# Mutating a minibinder against a peptidoglycan binding-like domain

The starting design is a 69-residue minibinder whose third strand pairs, backbone to backbone, with a strand of its target, a peptidoglycan binding-like domain-containing protein from Roseobacteraceae.

Target sequence: MTRPPSATRAICAMALLGLTACAGSYATDVPDDTLPVPDFASAQIDPPPGVRPDGCWVRDVAPAELETVTRQIEVAPAQFDEAGRQISPARFRTETAQVILRERQELIFETPCPDALTPDLISTLQRALEARGLYRGQITGQMDVPTRLAVRRYQNARGLPSGLLSIQSARALGLLTTPRDQL

Starting design: QTKLEKLKEALEKAAEERGIIIDVEIESEKKLVVYIIDKSGEFSKITVREEDVSDENREEIVKNIIELN

Predicted complex (target, then binder):
């Protein structure tokens, strides 16, 4: 984003129009469609040994977990007169840093198979996440990036920090009971 | 507006200005969580505790999360 020029130029109107183009967005409306969270097709793996061979499974990577911490660093000592009275205080600078709490971790888990991820199921998922305050987007019926972020928020609270819908979450949210099961 | 709400707004504004993909959540009154793509293109989770935030250091925290990672 370019600043208006600091000189007294009369051509600032175009910069103002650029700023107003963003007025229709929420503060949290950062486009997420390029996040490197793999989609289901690219994450799919063969079922692990010892499980039913007809299930669908994925491999994902839990993100590294970091924490921002702050420190004060003395840049000048306190000064004292000949009588030992303090004449100026120590001066400090704040420094921030990030520390690693957990490294990235591989996640392997069962998911609904792709043919079960219909637009109707995904719309129901989006509504269920919206009702829980985890989803604020439109009901698109697509497993788009905002939906995957909301899935991650739901699953993270349950020990699975992935945006790929697990079969356990799908059952917990009532999504595996298809309309045919309700007949 | 709380210190974490001000930090969230500053992070979102800075990320939007730079085209960086970010997701900021205030998990509690004491804890803010940021999901961000790092310089290697990998997703990271960064926690910021309310006790570590002030009006004076907000810009430095934003810079360290957005610009210097």
């Amino acid at each position: 984003m370019t600043r208006p020029p600091s000189a007294t130029r009369a051509i600032c109107a175009m910069a103002l129009l650029g700023l107003t183009a963003c007025a229709g967005s929420y503060a949290t409306d950062v486009p997420d469609d390029t996040l490197p969270v793999p989609d289901f097709a690219s994450a799919q793996i063969d079922p692990p040994p010892g499980v039913r061979p007809d299930g669908c499974w994925v491999r994902d990577v839990a993100p590294a977990e970091l924490e921002t911490v702050t420190r004060q660093i003395e840049v000048a000592p306190a000064q004292f007169d000949e009588a030992g009275r303090q004449i100026s205080p120590a001066r400090f600078r704040t420094e921030t840093a990030q520390v690693i709490l957990r490294e990235r971790q591989e996640l392997i888990f069962e998911t609904p198979c792709p043919d079960a991820l219909t637009p109707d199921l995904i719309s129901t998922l989006q509504r269920a996440l919206e009702a829980r305050g985890l989803y604020r987007g439109q009901i698109t019926g697509q497993m788009d990036v905002p939906t995957r972020l909301a899935v991650r928020r739901y699953q993270n609270a349950r020990g699975l920090p992935s945006g790929l819908l697990s079969i356990q979450s799908a059952r917990a949210l009532g999504l595996l009971t298809t309309p045919r099961d309700q007949l | 507006q709380t210190k974490l709400e001000k930090l969230k707004e500053a992070l979102e504004k800075a990320a939007e200005e730079r085209g960086i993909i970010i997701d900021v959540e205030i998990e509690s009154e004491k804890k803010l969580v940021v999901y961000i793509i790092d310089k290697s293109g990998e997703f990271s989770k960064i926690t910021v505790r309310e006790e570590d935030v002030s009006d004076e250091n907000r810009e430095e925290i934003v810079k360290n999360i957005i610009e210097l990672n």

Binder K45 and T47 make that pairing with target A64, L66 and T68. Binder Y35 and F43 rest against target R152, acidic side chains meet target R104 and R153, and the binder's second helix lies against target T68 and T96.

None of these binders has been made or assayed, so every structure and binding effect is a prediction. Each candidate is compared with the baseline, the best design so far. Residues belong to the binder unless marked as the target's.

## E60K

E60, in helix 2, touches target E95 and T96 and hydrogen-bonds to the latter's backbone. Reversing its charge is predicted to be neutral, so the baseline stands. Lysine loses the bond but still touches target T96, suggesting that neither bond nor charge matters much.

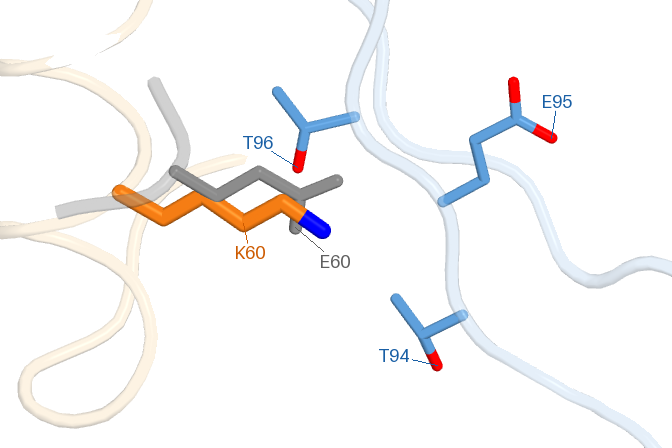
E60K beside target T94, E95 and T96, with the old side chain gray, the new one orange and target residues blue. These views use one predicted model apiece and draw its polar contacts as dashes; the description keeps to bonds found in a majority of the models.

## E25I

On strand 1, E25 forms a salt bridge with target R153. Isoleucine is predicted to be neutral and is not kept. It lies against the same arginine, so packing may compensate for the lost charge pair.

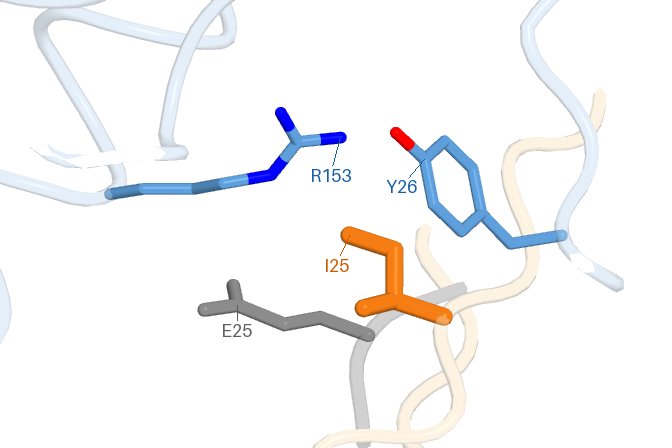
E25I with target Y26 and R153.

## E12Y+I46T+R49Y

E12 has no lasting target contact, I46 grazes target L66, T68 and Q98, and R49 forms a salt bridge with target E67. The combination is predicted to be strongly deleterious and is dropped. No reliable bound arrangement emerges, so contacts cannot explain the loss or assign blame.

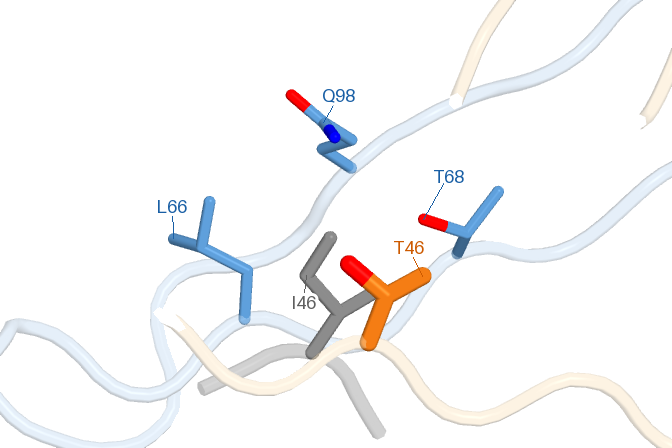
I46T with target L66, T68 and Q98.

## F43W

F43, on strand 3, sits against target P63 and R152, while its backbone bonds to target R104. Tryptophan is predicted to be strongly beneficial and enters the baseline. The binder shifts, and W43 touches target P63 and L149 and adds a backbone hydrogen bond with target A64. The larger ring probably fills this partly nonpolar surface better.

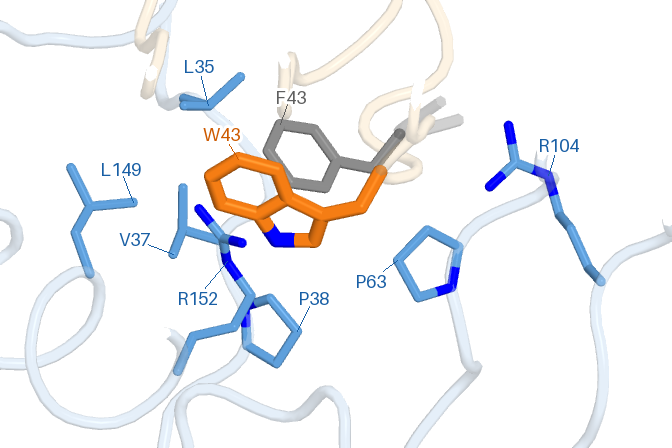
F43W among target L35, V37, P63, R104, L149 and R152.

## E16K

E16, in helix 1, makes no persistent contact with the target. The prediction for lysine is neutral, leaving the baseline unchanged. It finds no partner either, which likely explains the indifference.

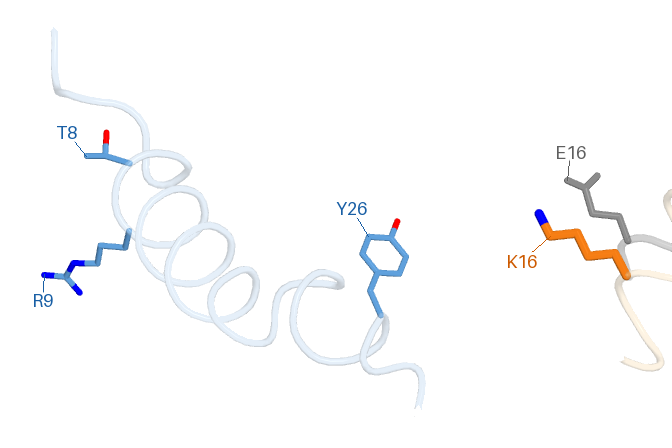
E16K with target T8, R9 and Y26.

## D23E

D23, on strand 1, forms salt bridges with target R152 and R153. Lengthening it is predicted to be deleterious, and aspartate stays. The binder moves, and glutamate only brushes target T34. Since the charge is unchanged, these arginines seem to require a particular reach as well.

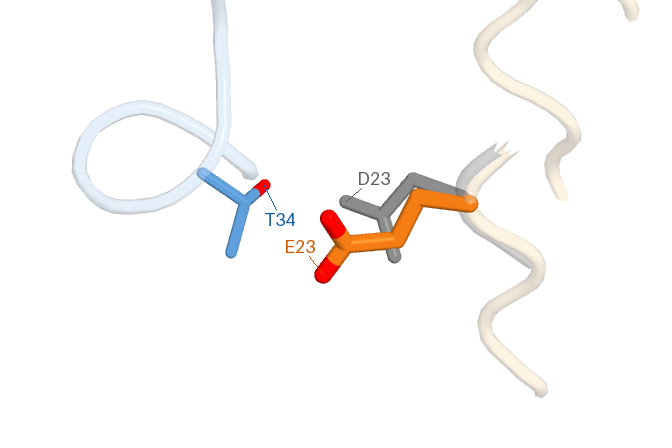
D23E near target T34, with the old binder overlaid on the new pose.

## R18K+K45E+D52I

R18 has no regular partner, and K45 forms a salt bridge with target E65. Loop residue D52 hydrogen-bonds to target T70 but lies near the like-charged target E67. Together the mutations are predicted to be beneficial, and all are carried forward.

K18 remains free, while E45 keeps the strand pairing and bridges to target R152, although it is close to target E65. I52 lies along target T68, V69 and T70. Replacing repulsion with packing may help, but this candidate cannot separate the effects.

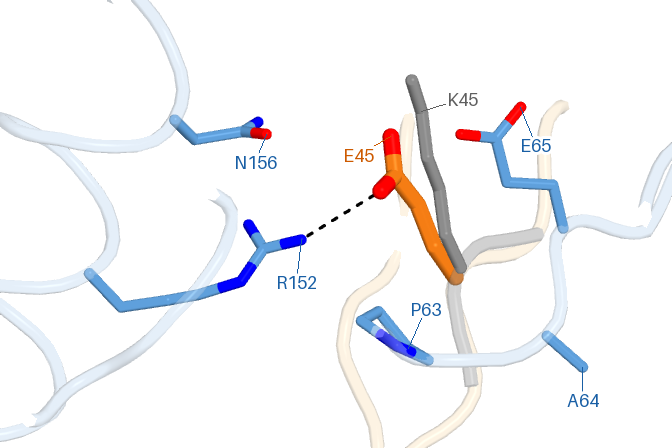
K45E with target P63, A64, E65, R152 and N156.

## S44I

S44, on strand 3, hydrogen-bonds to target R104. Isoleucine is predicted to be deleterious, so the baseline holds. It only skims target P63 and A64, and the binder shifts, separating D23 from target R153. In this setting, a polar contact appears to be lost with little packing in return.

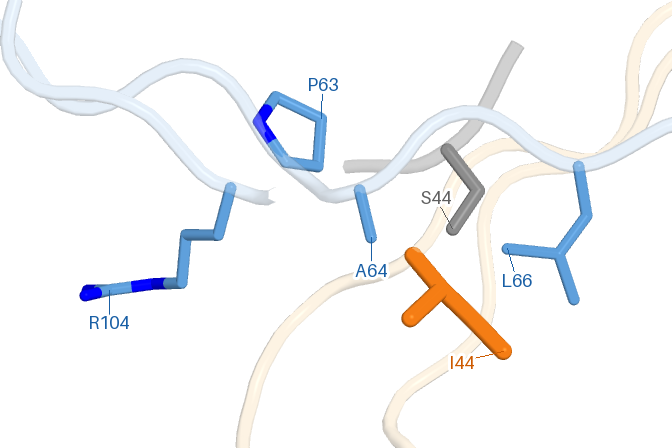
S44I with target P63, A64, L66 and R104.

## Y35W

From strand 2, Y35 rests on target P63, L149 and R152. The predicted effect of tryptophan is deleterious, and the candidate is set aside. Of those contacts, W35 retains only target R152, suggesting that the bigger ring fits poorly in these surroundings.

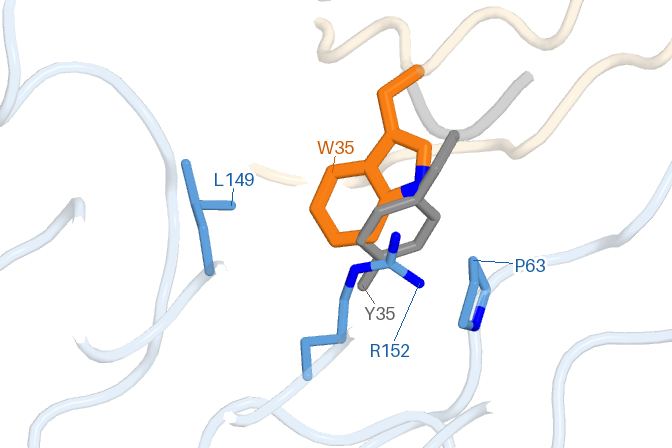
Y35W with target P63, L149 and R152.

## D23S+Y35F+E42S

D23 pairs with target R153, Y35 covers target P63, L149 and R152, and E42 leans on target R104. This set is predicted to be strongly deleterious and is discarded. The binder cannot be placed with confidence. Removing acids near target arginines is a plausible cause, but there are no modelled contacts to confirm it.

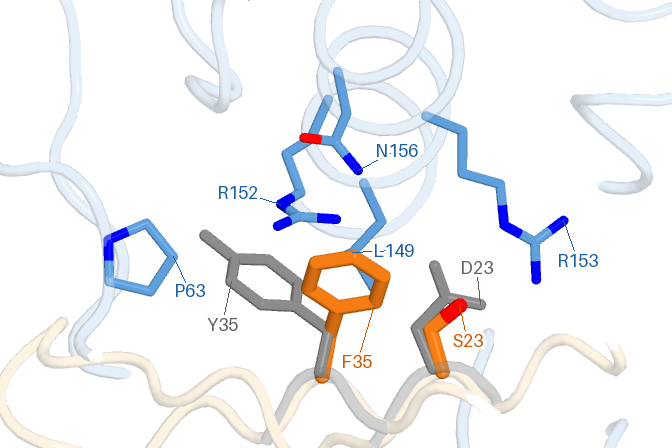
Y35F and D23S overlaid on the earlier design's pose, with target P63, L149, R152, R153 and N156.

## I52D

I52 contacts target T68, V69 and T70. Restoring aspartate is predicted to be strongly deleterious, so isoleucine remains. D52 regains hydrogen bonds to target T70 but again sits near target E67. This reversal isolates position 52, where repulsion and the cost of stripping water from a charge probably outweigh those bonds.

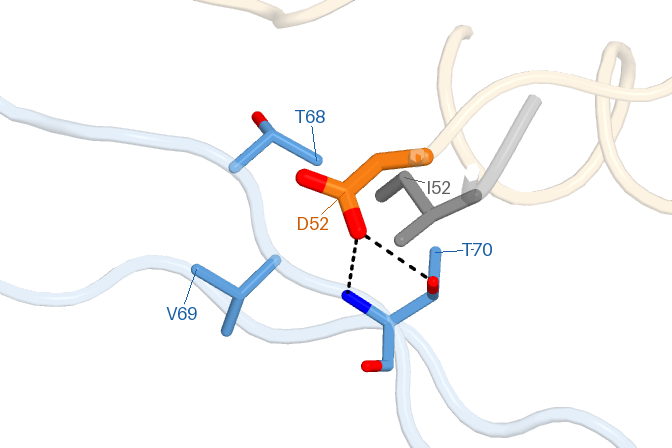
I52D with target T68, V69 and T70.

## S44E

S44 still bonds to target R104. Glutamate here is predicted to be deleterious and is not adopted. Although it could in principle pair with that arginine, it finds no stable partner, and the binder moves, pulling I37 off target P36. The geometry apparently does not suit a salt bridge.

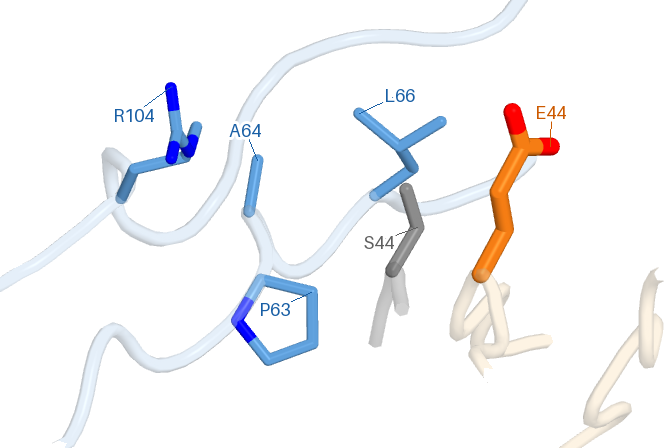
S44E with target P63, A64, L66 and R104.

## Y35W+S44I+E45K

Y35 touches target P63, L149 and R152, S44 bonds to target R104, and E45 bridges to target R152 while lying near target E65. The combination is predicted to be beneficial and becomes the baseline.

W35 now spreads across target P63, R152, N156 and P161, and I44 meets target L66. K45 recovers its salt bridge with target E65 and hydrogen-bonds to target N156. Y35W and S44I each fare worse alone, so their effects depend on context. Perhaps releasing target R152 from E45 lets the tryptophan settle, but no single mutation can take the credit.

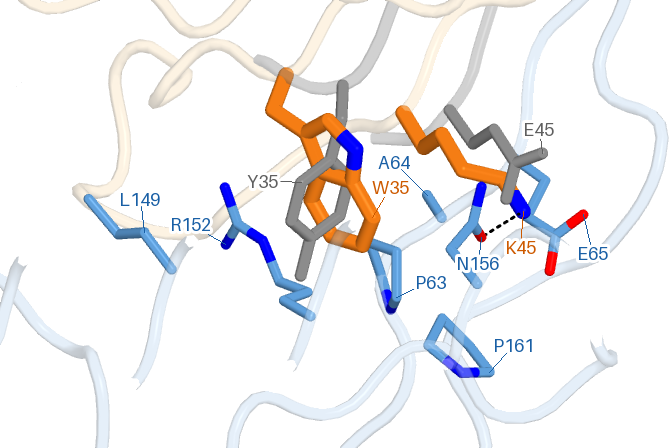
E45K and Y35W with target P63, E65, R152, N156 and P161.

## K45G+I46Q+L68E

The K45 side chain engages target P63, E65 and N156, I46 rests on target L66, and L68 grazes target L66 and Q98. The prediction is strongly deleterious, and the baseline is retained. In a shifted pose, G45 keeps only the backbone pairing, Q46 adds a bond to target Q98, and E68 has no lasting contact. Losing the lysine's contacts and loosening the strand with glycine may both contribute, though the other mutations could too.

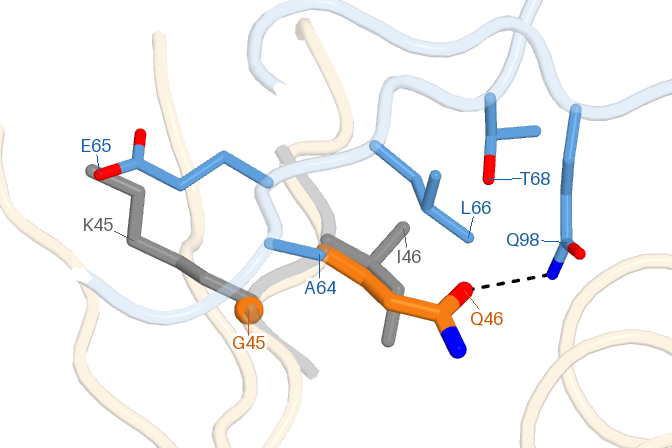
K45G and I46Q with target A64, E65, L66, T68 and Q98, the old binder overlaid on the new pose.

## I21M+E27Q+R49K

I21 touches target L35, E27 touches target A157, and R49 pairs with target E67. These mutations are predicted to be neutral together and are left behind. M21 and K49 keep their partners, while Q27 makes only glancing contact. Preserving the nonpolar contact and the salt bridge seems sufficient.

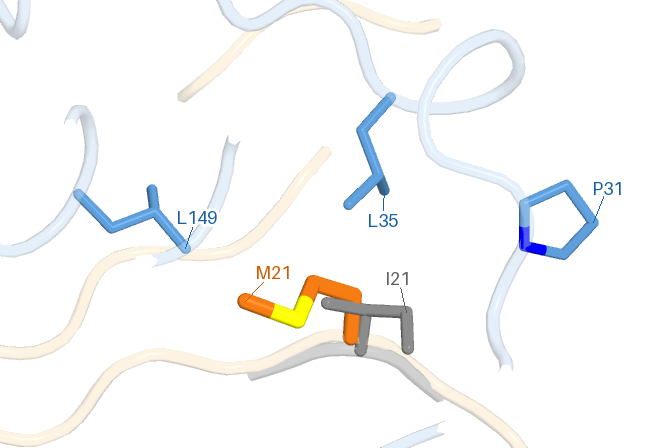
I21M with target P31, L35 and L149.

## W35V

W35 lies across target P63, R152, N156 and P161. Shrinking it to valine is predicted to be strongly deleterious, so tryptophan stays. V35 holds no steady contact, presumably because it is too short to span the gap that an aromatic ring crosses.

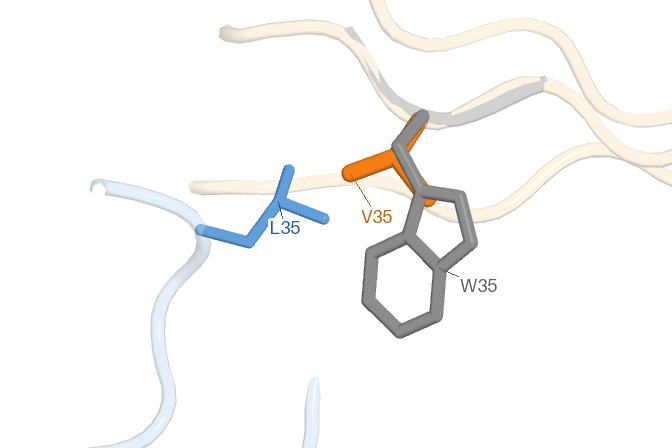
W35V with target L35, the old binder overlaid on the new pose.

## I37L+I61V+I65V

I37 rests on target P36, I61 meets target T68 and T96, and I65 skims target T68 and Q98. The predicted result is neutral, and the baseline carries on. L37 keeps its contact, while both valines touch only lightly, suggesting that close packing at these helix positions is dispensable.

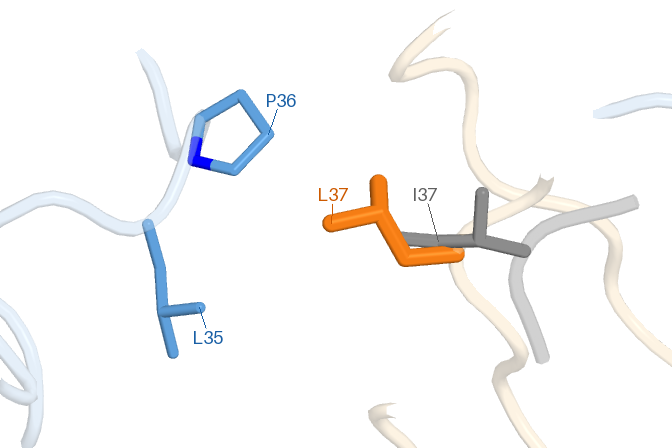
I37L with target L35 and P36.

## W43S

W43 nestles against target P36, V37 and R152 and hydrogen-bonds to the backbone of that proline. Serine is predicted to be strongly deleterious and is rejected. The binder shifts, and S43 keeps only its backbone bond to target R104. Together with F43W, this points to a need for a large ring.

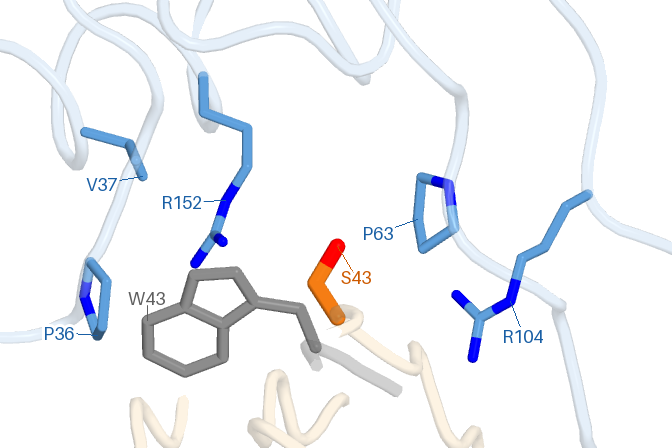
W43S with target P36, V37, P63, R104 and R152.

## The final design and what the target favors

The best design overall is R18K+Y35W+F43W+S44I+D52I, with position 45 back at lysine. Relative to the start, this set is predicted to be strongly beneficial, and its interface is modelled with confidence.

Final design: QTKLEKLKEALEKAAEEKGIIIDVEIESEKKLVVWIIDKSGEWIKITVREEIVSDENREEIVKNIIELN

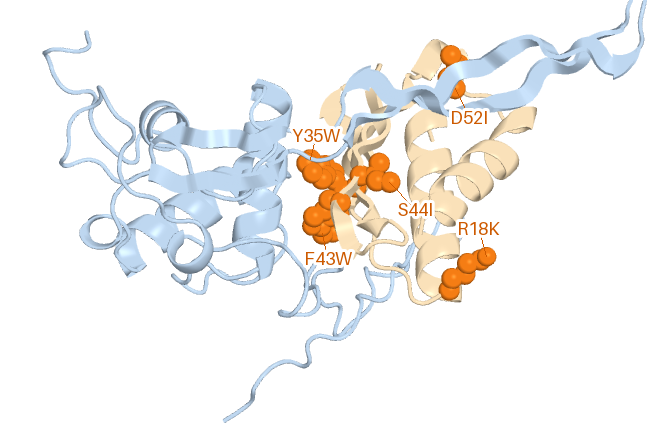
The whole final complex, with the target pale blue, the binder pale orange and side chains that differ from the start as orange spheres.

The predictions favor a binder that pairs its third strand with target A64, L66 and T68 and places large aromatics at positions 35 and 43, against the surface around target P36, P63 and R152. They also favor nonpolar isoleucine at 52 beside target T70 and a short acid at 23 facing target R152 and R153. Tryptophan at 35, isoleucine at 44 and lysine at 45 are favored as a group.

Positions 16, 25 and 60 tolerate the mutations tried, as do 21, 27, 37, 49, 61 and 65 with conservative replacements. The predictions argue against small residues at 35 or 43, aspartate at 52 near target E67, a longer acid at 23, and replacing serine at 44 with isoleucine or glutamate on its own.